Mutating a minibinder against an isochorismatase hydrolase

The target was an isochorismatase hydrolase from Synergistales, or possibly one domain of it.

Target sequence: MKLFDLSAQKSQFLLIDAQEKLVPMVENERKFLRNVKILLKACELMEIPVKYTEHYPSGLGATVKELLDGMPQNSRSFEKIHFSCCEEKDFHTFLQFAGRDQIIVAGIETHICVLQTVSDLINQEYQVFVAADACSSRNIENHNMALETMRQFGAVVLPTESIIYRLLRRAGTQTFKSLLPYFK

Starting binder sequence: SRRAALAERSRRVYDALTYREQDAQYELHMALYEELQRRGGLTVREASDRALELADEAFERVIASR

All structures and binding outcomes here were predicted by computer, and none was measured in the lab.

The first candidate carried D49S in helix 3 of the binder, where the aspartate hydrogen-bonded to the target's Q96. Predicted affinity was about the same, so the starting design remained the baseline. Serine also bonded to Q96, which suggests that this contact needed a polar group but no negative charge.

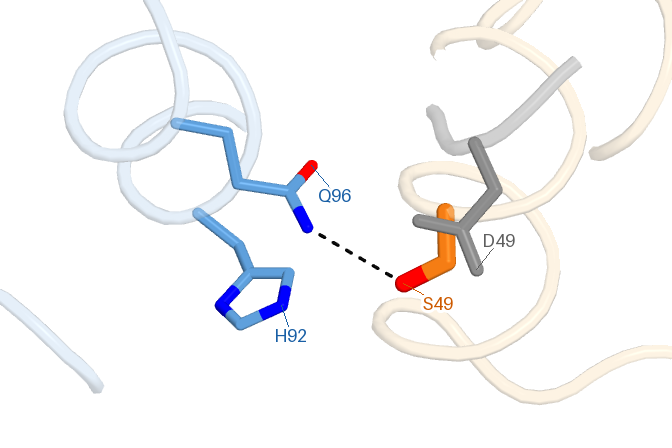
D49S beside target H92 and Q96, with the old side chain in gray, the new one in orange and target residues in blue. Throughout, dashed lines are the polar contacts of just the one model drawn; the discussion ignores those that don't recur across predictions.

R3H changed a helix 1 arginine that only grazed the target's D101, Q124 and Y126. It was predicted to be harmless but no help, and was not kept. The histidine rested against target E125 and Y126, contacts that apparently added little.

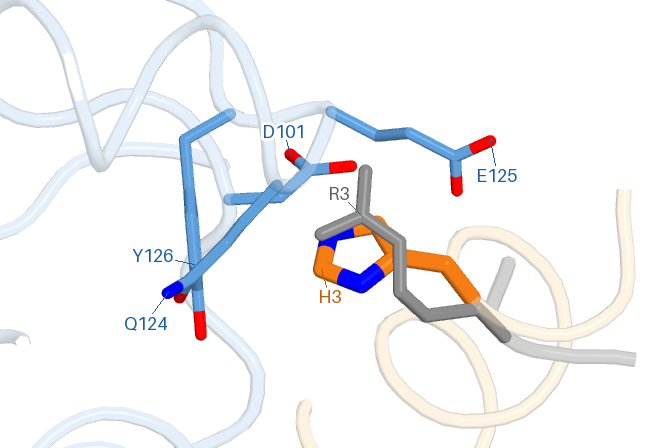
R3H with target D101, Q124, E125 and Y126.

In helix 2, Q37N shortened a glutamine lying just within reach of the target's K89 and D90. Predicted affinity hardly moved, and the baseline stayed. Asparagine still brushed K89, and the faint contact with D90 was probably too minor to be missed.

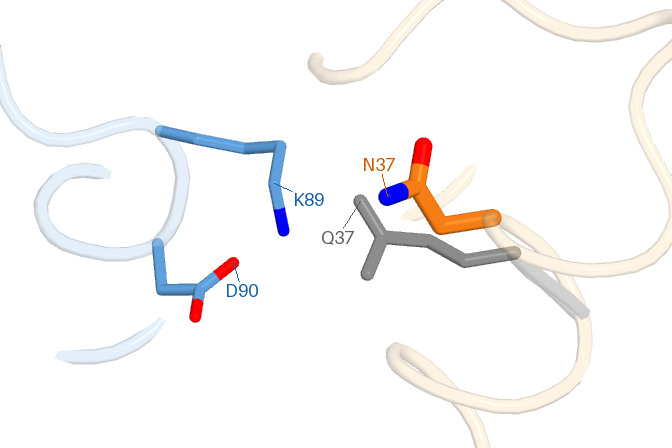
Q37N near target K89 and D90.

R20E reversed the charge of a helix 2 residue that had no consistent contact with the target. This candidate was predicted to bind more tightly and became the baseline. The glutamate found no lasting partner either, but binder R11 now lay against target G99 and hydrogen-bonded to its backbone, while binder H29 bonded to the backbone of target T93. A more negative binder may suit a target surface bearing K10, R76 and R100, although no direct contact explained the gain.

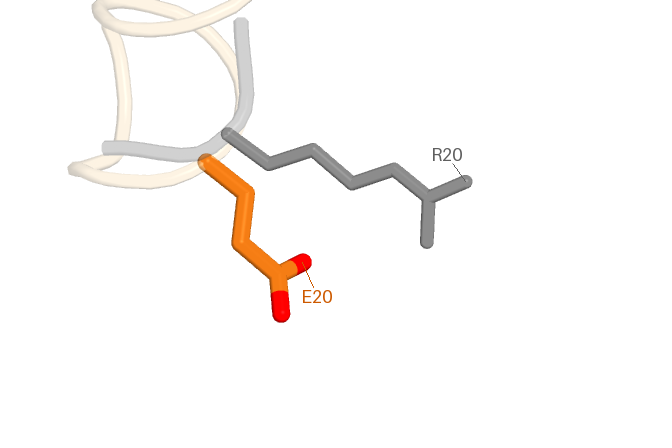
R20E, with no target residue close enough to be drawn.

With E20 in place, R11H replaced the helix 1 arginine that lay along target K10, G99 and R100 and bonded to the G99 backbone. Predicted affinity decreased sharply, and the mutation was dropped. Histidine touched target Q9 and hydrogen-bonded to its backbone and to R100, but gave up K10 and G99. The short ring probably could not span the surface that arginine covered, and the new bonds did not appear to compensate.

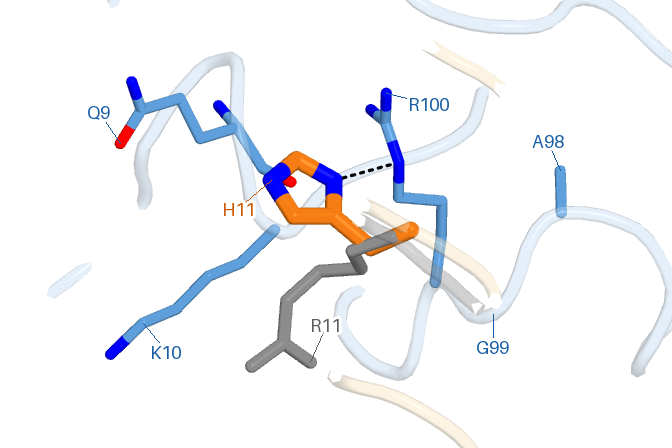
R11H among target Q9, K10, A98, G99 and R100.

Further along helix 1, Y14V removed a tyrosine that sat against target P49, F97 and A98 and hydrogen-bonded to target N74. The mutation was expected to reduce affinity and was set aside. Valine retained F97 and A98 but reached neither P49 nor N74, so a small hydrophobic group seemed unable to stand in for the long aromatic side chain.

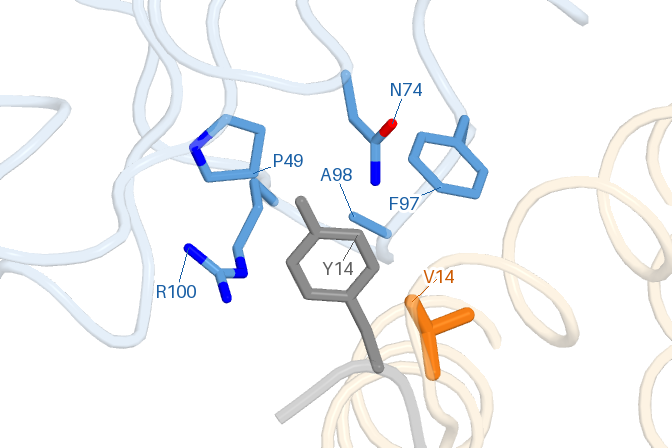
Y14V with target P49, N74, F97, A98 and R100.

A7R put a long, charged side chain in helix 1 where alanine had touched the target's G99. Predicted binding was essentially unchanged, and alanine stayed. The arginine kept G99 and both touched and hydrogen-bonded to target Y126, while binder R3 lost its packing against Y126 and its bond to the backbone of target Q124. One arginine may simply have gained what the other lost.

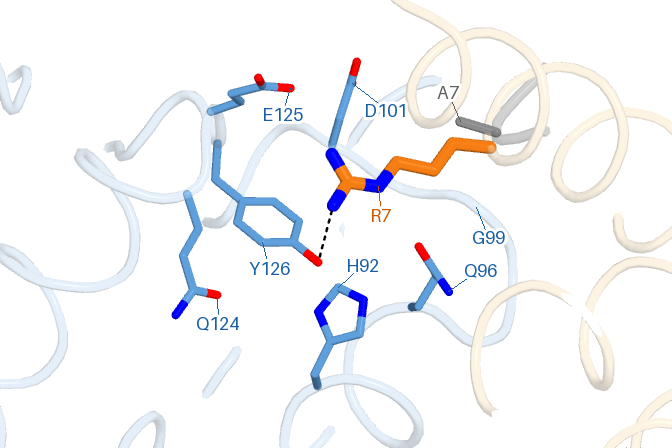
A7R with target H92, Q96, G99, D101, Q124, E125 and Y126.

R3Q returned to binder position 3. In the current baseline, this arginine formed a salt bridge with target D101, leaned on target Y126, and hydrogen-bonded to Y126 and the backbone of target Q124. The mutation was predicted to be neutral and was not carried forward. Glutamine merely skimmed Q124, suggesting that the arginine's impressive-looking network contributed little, perhaps because it was mobile so near the end of the chain.

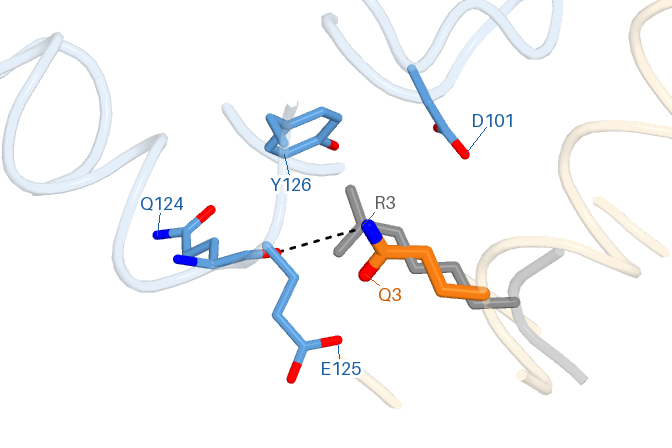
R3Q beside target D101, Q124, E125 and Y126.

In helix 3, S48E replaced a serine that nestled against the target's T93 and hydrogen-bonded to it. It was predicted to impair binding severely and was rejected. Glutamate touched and bonded to target H92 instead. Binder Y33 also lost its bond to target D90, and binder V44 its contact with target K89. The larger, charged side chain likely did not fit beside T93 and disturbed its neighbors.

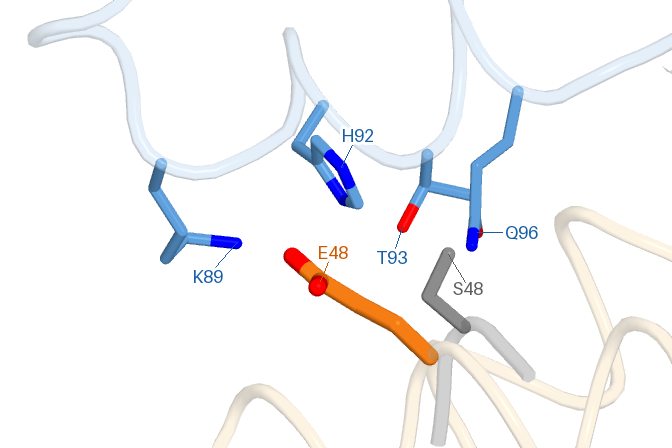
S48E with target K89, H92, T93 and Q96.

Y26L altered a helix 2 tyrosine that lay against the target's R76, F94 and F97. This candidate was predicted to bind far more weakly, so the baseline held. Leucine kept only F97, and although binder M30 picked up F94, binder H29 lost its contact with F97. A broad aromatic ring probably suited the phenylalanines and the arginine in a way that a branched aliphatic group could not.

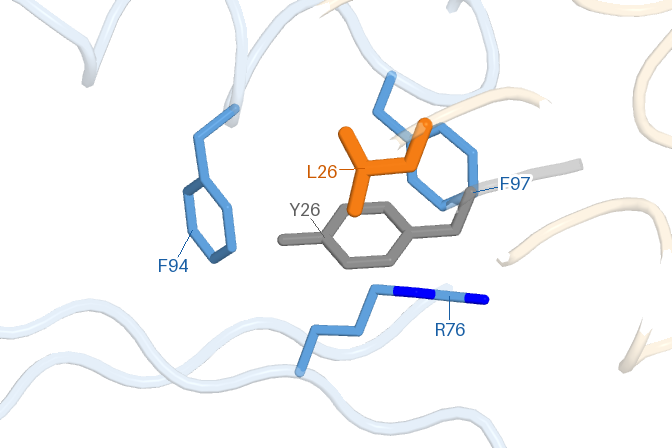
Y26L facing target R76, F94 and F97.

Next door, Q25W put tryptophan in place of a glutamine that rested on the target's F97. The mutation was predicted to be harmful and was discarded. Tryptophan also contacted F97, but binder Y14 lost that residue and touched target R100. The bulky ring may have displaced an aromatic contact that was already useful.

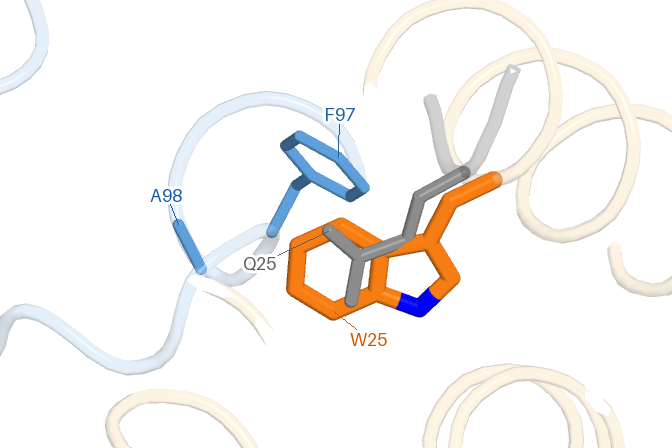
Q25W near target F97 and A98.

D23N took the charge off a helix 2 aspartate that formed a salt bridge with the target's R76. Predicted affinity stayed about level, and the aspartate was retained. Asparagine hydrogen-bonded to target R76 and N74, while binder Y14 lost its own bond to N74. A neutral polar partner for R76 therefore seemed adequate.

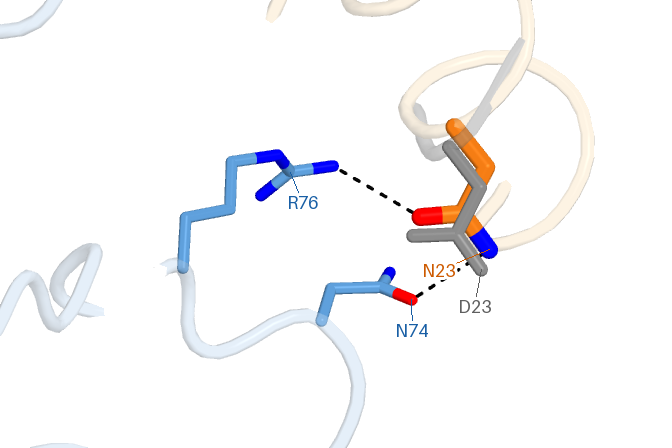
D23N with target N74 and R76.

Y26Q tried a polar side chain in place of the binder tyrosine that covered target R76, F94 and F97. It was expected to reduce affinity greatly and was not adopted. Glutamine reached R76 and F97 but missed F94, and binder R11 lost its packing against target K10 and G99. Since leucine had also missed F94, the likely requirement was a ring large enough to cover the whole patch.

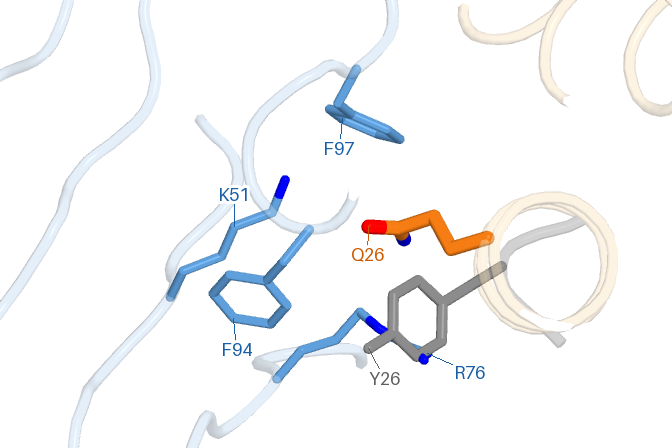
Y26Q with target K51, R76, F94 and F97.

L52I exchanged a helix 3 leucine, which lay against the target's Q96, for its isomer. Predicted affinity increased, and I52 joined E20 in the baseline. Isoleucine itself made only glancing contact with Q96. Elsewhere, binder R3 met Q96, the backbone of binder Y19 bonded to target N74 as binder Y14 let go of it, and binder H29 shifted its bond from the backbone of target T93 to the side chain. The binder may have settled into a slightly different position, but the contacts gave no clear explanation.

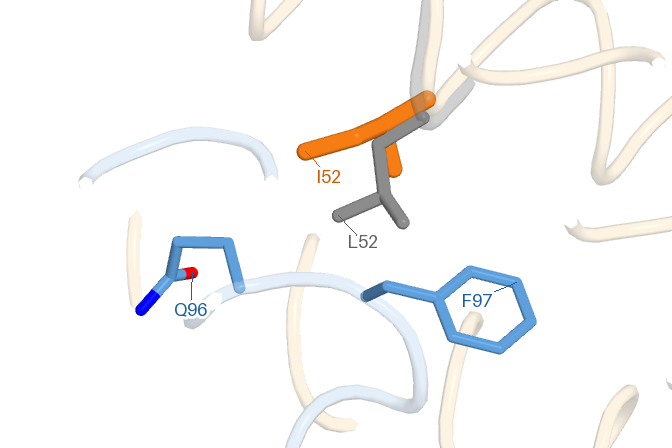
L52I beside target Q96 and F97.

On that baseline, Q25M placed methionine where the helix 2 glutamine touched the target's F97. It was predicted to be harmless, with no real gain, and was left out. Methionine kept the F97 contact and, unlike tryptophan, did not cost binder Y14 its own. A slim, flexible side chain appeared to be enough here, whether polar or not.

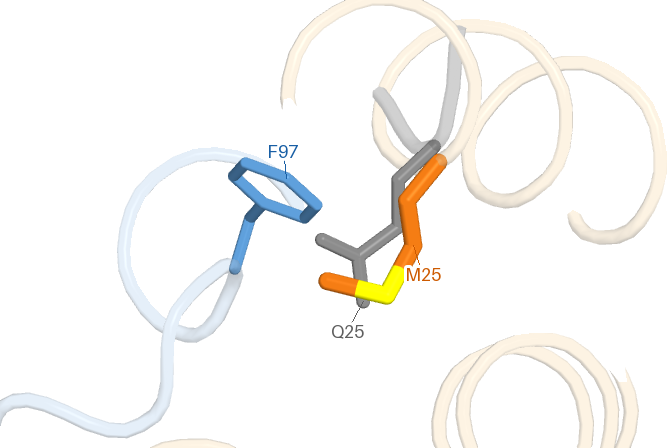
Q25M next to target F97.

Q37E added a negative charge to helix 2, where glutamine lightly touched the target's K89 and D90. Predicted affinity decreased, and glutamine stayed. Glutamate only grazed K89, and the backbone bond from binder Y19 to target N74 disappeared. Because neutral asparagine had been tolerated, though on an earlier baseline, repulsion from D90 was a plausible cause.

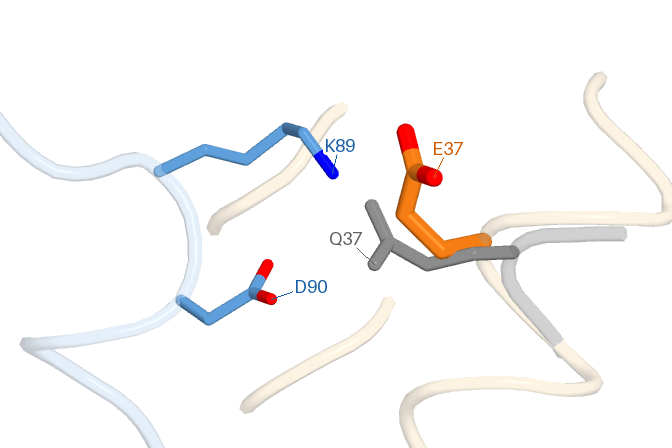
Q37E near target K89 and D90.

The best design overall carried R20E and L52I. It was predicted to bind more tightly than the starting binder, and its interface was modelled with confidence.

Final binder sequence: SRRAALAERSRRVYDALTYEEQDAQYELHMALYEELQRRGGLTVREASDRAIELADEAFERVIASR

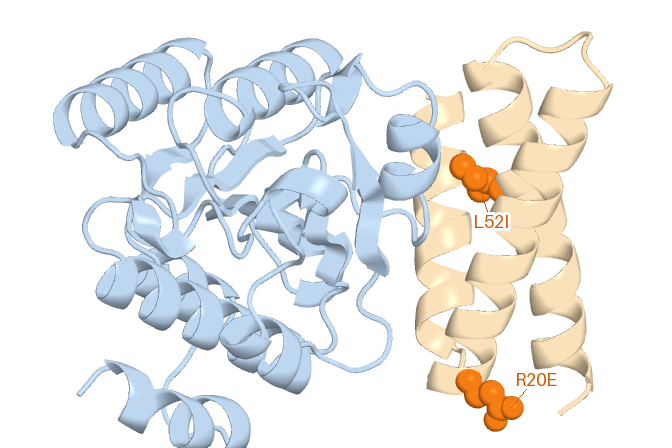
The final complex, with the target in pale blue, the binder in pale orange, and the side chains changed by R20E and L52I as orange spheres.

Taken together, the predictions favored a binder with aromatic side chains around the target's F97. Binder Y26, which also reached target R76 and F94, mattered most in this patch, followed by binder Y14 against target P49 and A98. They also strongly favored a long arginine at binder position 11, along the target's G99 and R100, and a small, hydrogen-bonding serine at position 48, against target T93. Binder D15 paired with target R100, H29 with target T93 and F97, and Y33 with target D90 and T93, but these were never mutated, so their importance was untested.

Binder position 23 accepted either an acid or an amide facing target R76, position 25 accepted flexible side chains, and positions 3, 7 and 49 tolerated what was tried. Glutamate at 20 and isoleucine at 52 were expected to enhance affinity, probably indirectly. The predictions argued against removing the binder's rings at 14 and 26, shortening 11 to histidine, crowding 25 with tryptophan, or placing glutamate at 37 or 48.